# Side-chain changes in a minibinder against ribonuclease P protein

The target is the ribonuclease P protein component from Flavobacteriaceae.

Target sequence: MKLTLGRNKKLKSKKATDQLFSSGSSMRKGPLRVVYFIESQGGEHQIGVSVGKRFFKSAVDRNRIKRLMRESYRLHQELLPVSEAVHLKAMFIYQSGKMPDYDYIESLTKKLLKELTKKVAS

Starting binder sequence: HPETAEEKFRRQTLELLLRFYRQFQAARRAGDRAGMELALARFTPLYDWADLAPAQQRRAMRILRRMERLFAQ

Backbone model:
């Protein structure tokens, strides 16, 4: 799995940022939000993770939560299969000050992936 | 002295944040609570993701707190 929509290296254009955050859509399950945009071109989905800086001041804590989010996506990515017709640009954002455990992140991630699959199928 | 690519991207990101704030303000003036919620829902994840310069980050945080207070009323 490649996380290709991370802040540091991959999403560095005005067009891509505007596309995702202005033209994209959003869904939430508890504190886990996904912001996404559907491209009319097949290929691998571009997935990124983020943790709100206003909730966690410690970079160590934010990186821990990001690792939980990445692992949860990696283990369940088959719920959002690759398509020849479309691909998804999606940013998962954890928006709470409560430190989550893996099972919680996993539960929310699976729910969001199932909803995203409905969006790319329609 | 020309702007670096990183400085340009930070400025463009802040401009997008400010556009969502203006949308929030317009919705508030119109009594459009759904529009306020949408603008806040767009601003918040962009803020959480963005890598702004310190002064830009402080400005955007003050705006976010203001929007949250106004939406909660």
């Amino acid at each position: 799995m490649k996380l290709t929509l991370g802040r540091n290296k991959k999403l560095k254009s005005k067009k891509a940022t505007d596309q995702l955050f202005s033209s994209g859509s959003s869904m939430r399950k508890g504190p886990l939000r996904v912001v996404y945009f559907i491209e009319s071109q097949g290929g691998e989905h571009q997935i990124g993770v983020s943790v709100g800086k206003r909730f966690f001041k410690s970079a160590v804590d934010r990186n821990r939560i990001k690792r939980l989010m990445r692992e949860s996506y990696r283990l369940h990515q088959e719920l959002l299969p690759v398509s020849e017709a479309v691909h998804l640009k999606a940013m998962f954002i954890y928006q709470s000050g409560k430190m989550p455990d893996y099972d919680y992140i996993e539960s929310l991630t699976k729910k969001l992936l199932k909803e995203l699959t409905k969006k790319v199928a329609s | 002295h020309p702007e670096t690519a990183e400085e340009k991207f930070r400025r463009q990101t802040l401009e997008l944040l400010l556009r969502f704030y203006r949308q929030f303000q317009a919705a508030r003036r119109a009594g459009d609570r759904a529009g306020m919620e949408l603008a806040l829902a767009r601003f918040t994840p962009l803020y959480d993701w963005a890598d702004l310069a310190p002064a830009q980050q402080r400005r955007a945080m003050r705006i976010l707190r203001r929007m949250e207070r106004l939406f909660a009323q």

All structures and binding outcomes described here are computed predictions, not experimental measurements.

## Q57S

The first round introduces Q57S, and predicted binding is essentially unchanged. Binder Gln57, in helix 3, only grazes target Lys53, so shortening it to serine, which makes no lasting contact, probably sacrifices little. The starting design remains the parent sequence, the best so far and the basis for the next change.

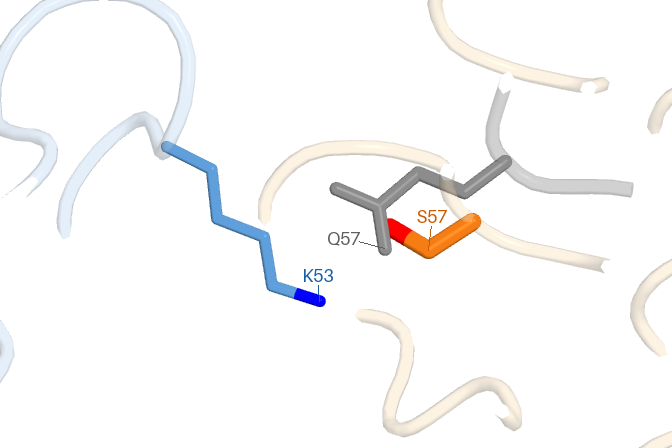
Q57S near target Lys53, with the old side chain gray, the new one orange and target residues blue. Each close-up shows one of several predicted models, with close polar atoms joined by dashes; some don't hold up in repeat predictions, and the text doesn't count them.

## W49R

With W49R, predicted affinity decreases sharply. Binder Trp49, in helix 2, rests against target Leu11, Thr17, Phe21 and Met91, whereas the arginine variant cannot be placed reliably. This largely nonpolar patch probably offers little compensation for burying a charge. Trp49 is retained.

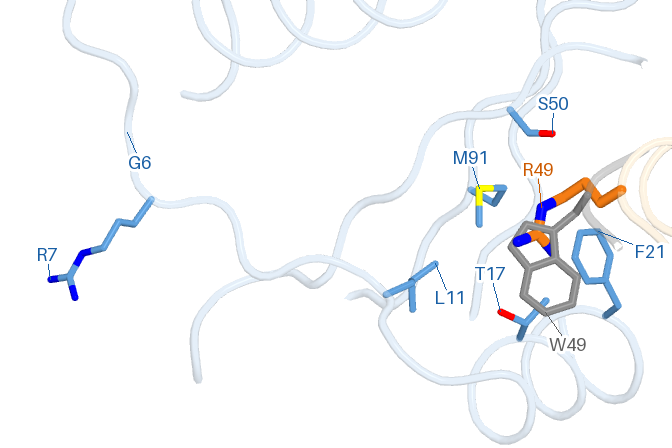
W49R beside target Leu11, Thr17, Phe21 and Met91.

## F9Y and D51N

Combining F9Y and D51N makes the design much less likely to bind, by the model. In the parent sequence, Phe9 of helix 1 lies against target Leu11, Lys12 and Ser13, and loop residue Asp51 touches target Arg7. The variant adds a hydroxyl and removes a negative charge, but its position is too uncertain to reveal new contacts. Neither change is kept.

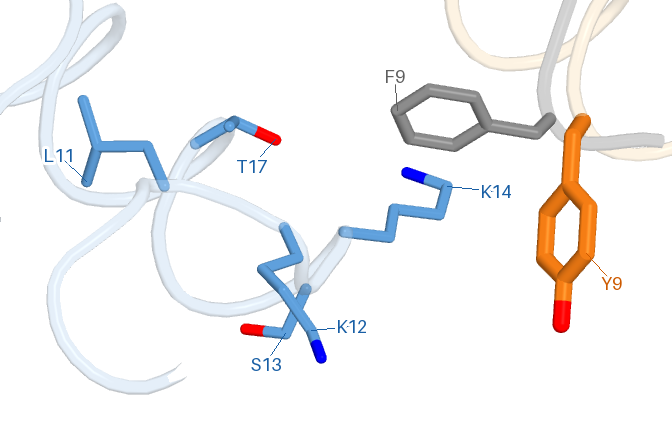
F9Y beside target Leu11, Lys12 and Ser13.

## L46A and D48I

Predicted binding is greatly reduced by L46A with D48I, both in helix 2. Binder Leu46 touches target Phe21, while Asp48 meets target Gly52, forms a salt bridge with Arg54 and hydrogen-bonds to Gln95. No dependable complex emerges for the variant, which is discarded. Either alanine's smaller surface or isoleucine's inability to make those polar bonds could be responsible.

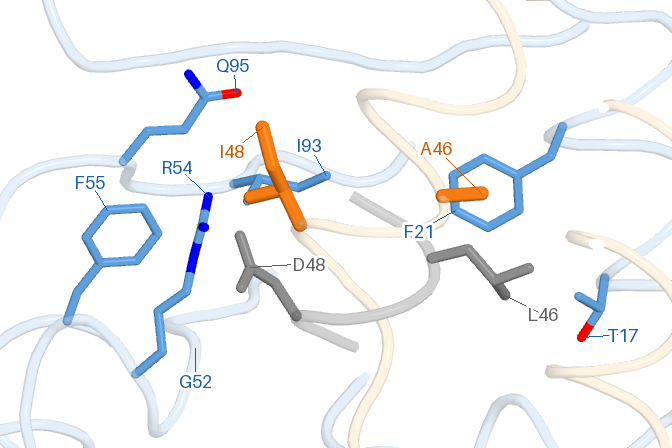
L46A and D48I with target Phe21, Gly52, Arg54 and Gln95.

## F9Y

With F9Y alone, predicted affinity decreases. The packing of binder Phe9 along target Leu11 to Ser13 gives way to an uncertain arrangement, perhaps because the site accommodates a hydroxyl poorly. The loss is smaller than with F9Y and D51N together, suggesting that D51N adds its own cost. The parent sequence stands.

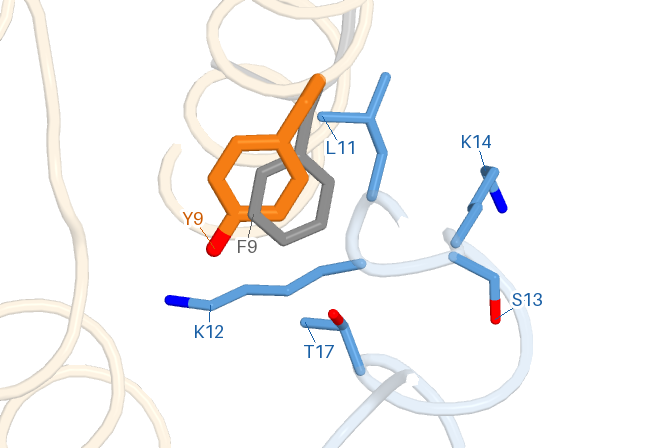
F9Y with target Leu11, Lys12, Ser13, Lys14 and Thr17.

## A50R

The model finds A50R far less likely to bind. Ala50, in the binder's loop, hydrogen-bonds to target Lys53 through its backbone. Arginine could make the same bond, and the variant has no reliable placement, so the contacts leave the loss unexplained. Added bulk or positive charge near a basic surface may contribute. Ala50 stays.

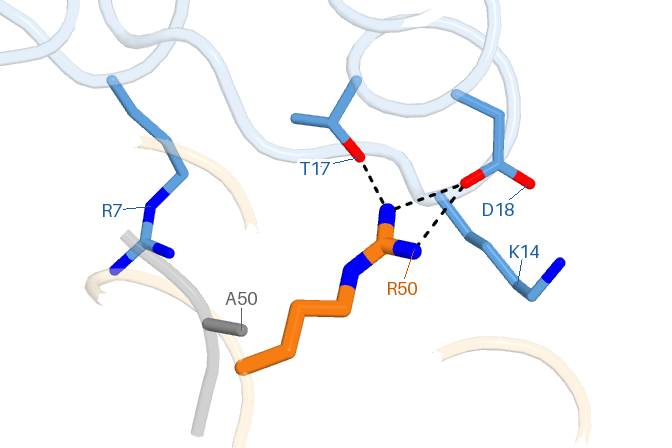
A50R with target Arg7, Lys14, Thr17 and Asp18.

## A41E and W49F

This round pairs A41E with W49F in helix 2, and predicted binding is improved. Neither alanine nor glutamate at binder position 41 makes a persistent contact. Phe49 keeps tryptophan's contacts with target Phe21 and Met91, exchanging Leu11 and Thr17 for Lys12. Elsewhere, binder Leu16, Ala50 and Glu68 lose their respective interactions with target Thr17, Lys53 and Arg54.

The smaller ring may fit better, or glutamate may complement the target's positive charge, but neither effect is isolated. Both changes enter the parent sequence.

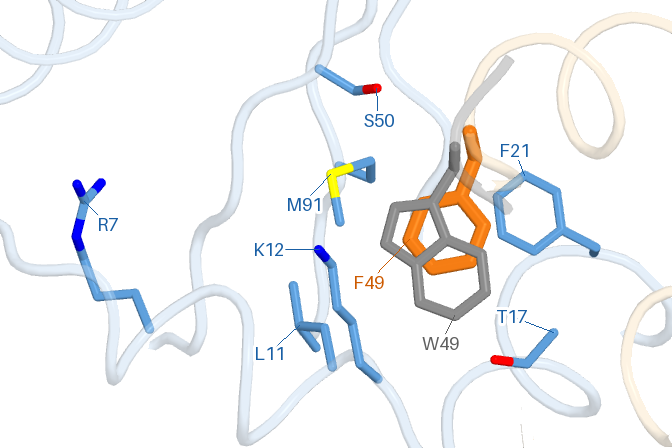
W49F among target Leu11, Lys12, Thr17, Phe21 and Met91.

## Q12G and P45H

Q12G with P45H brings a large decrease in predicted affinity. Glycine removes binder Gln12's contact with target Lys14. In helix 2, His45 preserves proline's packing against target Phe21, Arg33 and Val35 and adds a hydrogen bond to Arg33. Binder Leu16 and Arg42 also gain packing. Glycine may destabilize helix 1, or histidine may fit awkwardly, enough to outweigh these gains. Both changes are dropped.

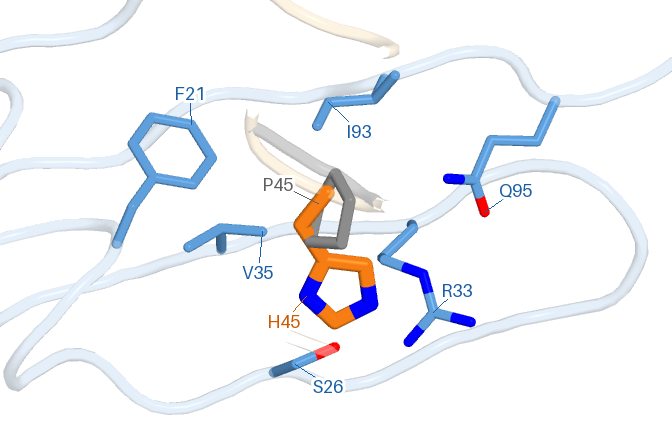
P45H facing target Phe21, Arg33 and Val35.

## P45N

P45N makes the design more likely to bind, by the model. Binder Asn45 still sits against target Phe21, Arg33 and Val35, and its amide now hydrogen-bonds to Arg33 and Gln95. Binder Glu41 gains a hydrogen bond to target Ser26, and Leu16 regains target Thr17. A compact side chain that both donates and accepts hydrogen bonds appears to suit this partly polar site. The change is carried forward.

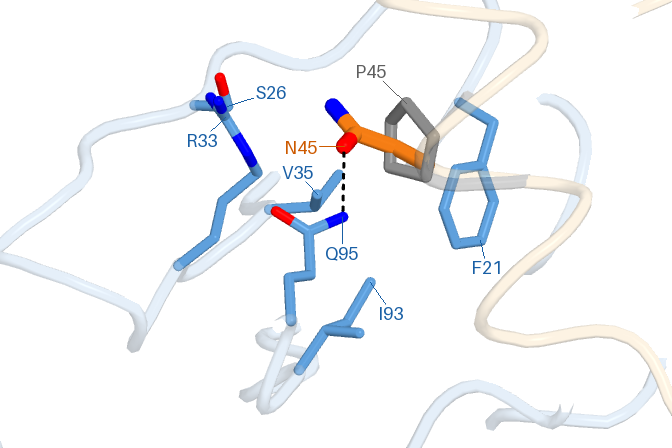
P45N with target Phe21, Ser26, Arg33, Val35 and Gln95.

## F9D and L16N

After F9D and L16N, predicted binding is strongly reduced. Binder Phe9 contacts target Lys12 and Ser13, but Asp9 meets Lys14 instead. Where Leu16 rests on target Thr17, Asn16 only brushes Asp18. New hydrogen bonds form elsewhere, yet packing is lost, including that of binder Phe20 against target Phe21. Helix 1 seems to need its nonpolar face, and the parent sequence is kept.

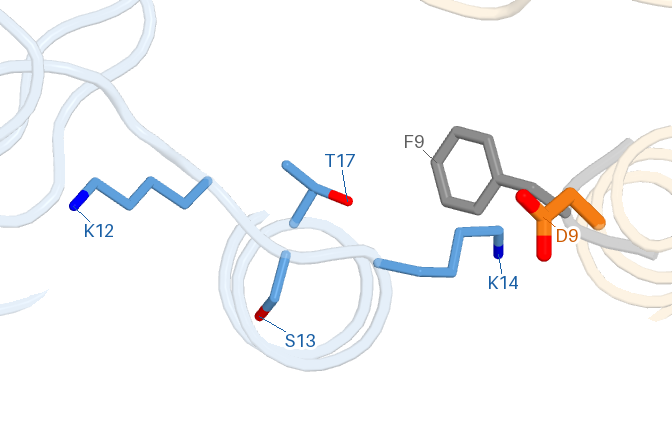
F9D near target Lys12, Ser13 and Lys14.

## F49L and L64D

Predicted affinity decreases steeply with F49L and L64D. Binder Leu49 retains target Phe21 but trades Lys12 and Met91 for Ser50 and Ile93. In helix 3, Asp64 forms a salt bridge with target Arg54, which Leu64 scarcely reaches, while binder Asp51 loses its bridge to target Lys53. Losing the aromatic ring or disturbing helix 3 could explain the result. Neither change is adopted.

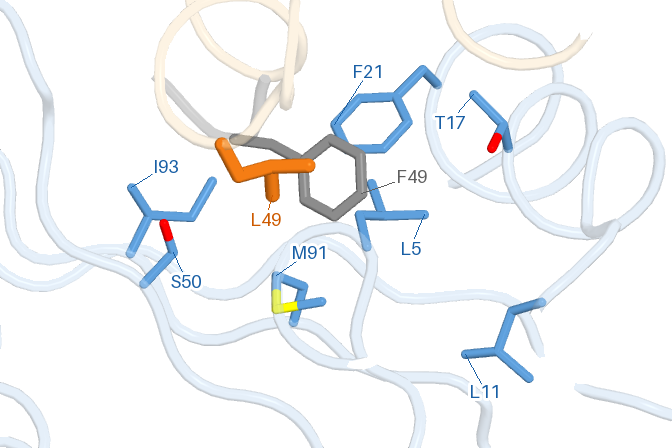
F49L among target Phe21, Ser50, Met91 and Ile93.

## F9Q and E41Q

The variant carrying F9Q and E41Q is much less likely to bind, by the model. Binder Gln9, like Asp9, leaves target Lys12 and Ser13 for Lys14, and binder Phe20 again loses target Phe21. Glu41 hydrogen-bonds to target Ser26 and forms a salt bridge with Arg33, whereas neutral Gln41 hardly touches either. Both changes plausibly cost something, and the pair is set aside.

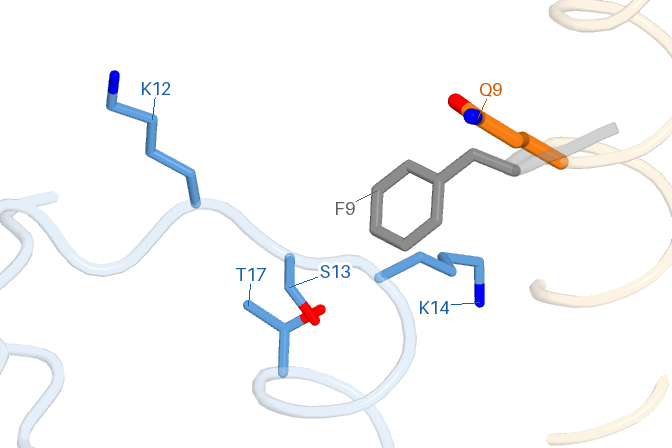
F9Q beside target Lys12, Ser13 and Lys14.

## N45S and D48W

When N45S accompanies D48W, predicted binding is severely reduced. In the parent sequence, Asn45 hydrogen-bonds to target Arg33 and Gln95, and Asp48 engages target Ser50, Gly52, Arg54 and Gln95. The variant yields no trustworthy bound structure and is not kept. Serine may be too short for this network, and bulky, neutral tryptophan cannot replace a salt bridge.

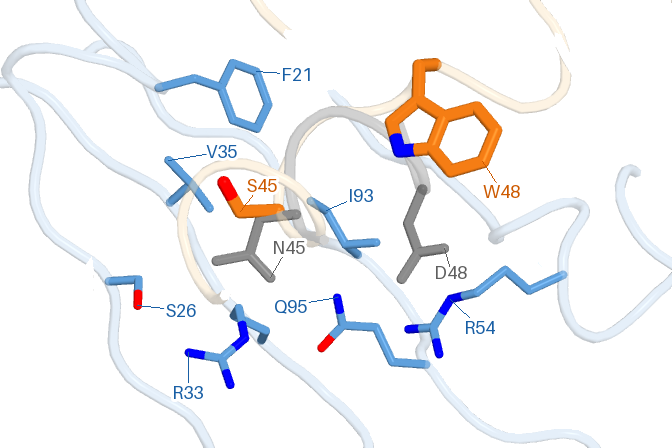
N45S and D48W, overlaid on the parent's pose, with target Arg33, Arg54 and Gln95.

## N45S and L52R

Pairing N45S with L52R greatly decreases predicted affinity. Binder Ser45 keeps only target Phe21, losing asparagine's hydrogen bonds. In the loop, Leu52 lightly touches target Lys53, while Arg52 finds no stable partner. Binder Arg42 and Glu68 gain interactions as Glu41 and Gln57 lose some. Serine is a plausible cause in both N45S rounds, though it is never tested alone. The parent sequence stays.

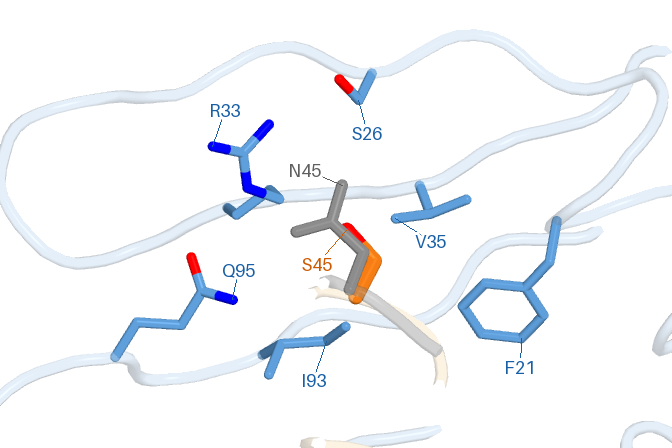
N45S with target Phe21, Arg33, Val35 and Gln95.

## L14F and Q57S

L14F and Q57S leave predicted binding about the same. Binder position 14, in helix 1, makes no sustained target contact with either side chain, and Ser57 gives up glutamine's contact with target Lys53. Binder Leu16 and Asn45 also lose some packing, apparently at little net cost. The changes are not carried forward.

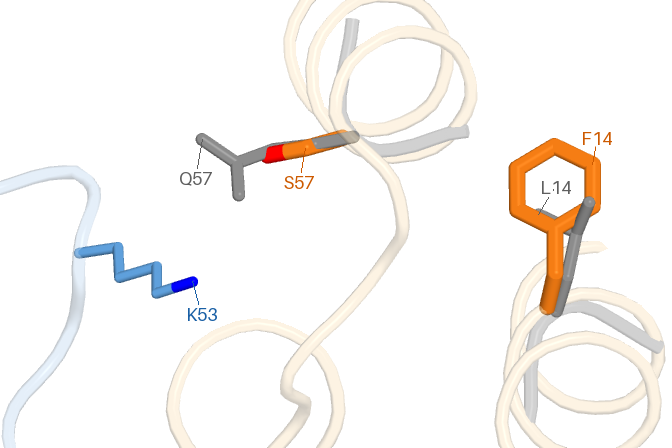
L14F and Q57S, shown with target Lys53.

## Q12E and Y47F

With Q12E and Y47F, predicted affinity increases. Binder Glu12 contacts target Lys14 as glutamine does, and Phe47, in helix 2, lies against target Arg54 as tyrosine does. The contacts therefore do not explain the gain. A negative charge near Lys14 may help, as may removing the hydroxyl. Both changes are kept.

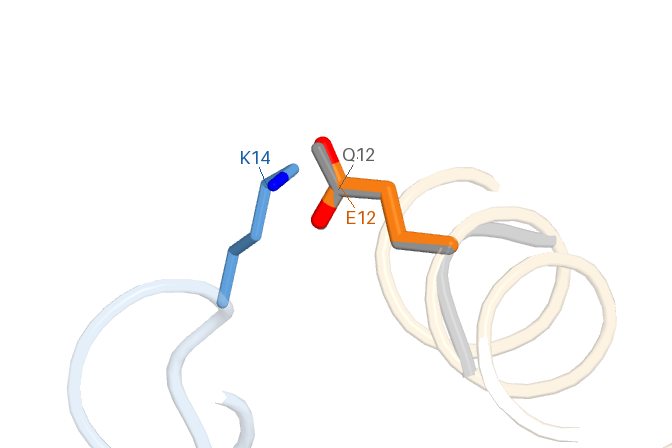
Q12E beside target Lys14.

## What the target wants from a binder

The best design overall carries Q12E, A41E, P45N, Y47F and W49F. Its interface is modelled with confidence, and its predicted binding is greatly improved over the start.

Final binder sequence: HPETAEEKFRRETLELLLRFYRQFQAARRAGDRAGMELALERFTNLFDFADLAPAQQRRAMRILRRMERLFAQ

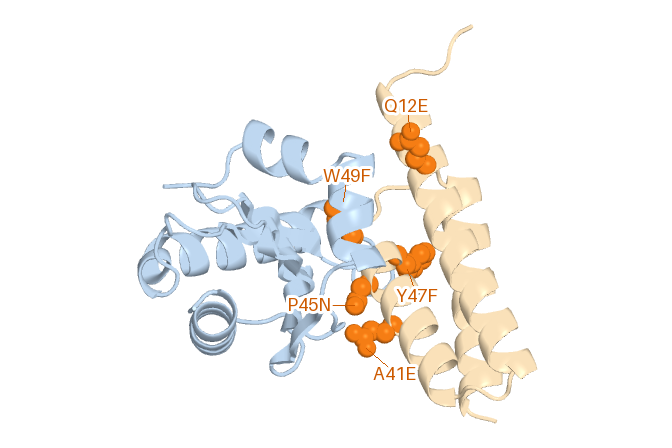
The final complex, with the target pale blue, the binder pale orange and the changed side chains as orange spheres.

The predictions favor a nonpolar center in which binder Phe20, Leu46 and Phe49 gather around target Phe21, with Phe49 also reaching Met91. An aromatic ring appears to suit position 49. At binder position 9, against target Lys12 and Ser13, phenylalanine is preferred even to tyrosine.

Around this center, the favored design offers acidic side chains to basic target residues: Glu12 to Lys14, Glu41 to Arg33, Asp48 to Arg54 and Asp51 to Lys53. Binder Phe47 adds packing against target Arg54. These preferences rest on paired changes, whereas the benefit of binder Asn45, which hydrogen-bonds to target Arg33 and Gln95, is isolated.

The predictions argue against arginine at binder positions 49 and 50 and, less directly, against polar replacements on helix 1's nonpolar face, glycine at 12, serine at 45 and hydrophobic replacements for Asp48. They also caution against gaining a hydrogen bond or salt bridge at the expense of established packing.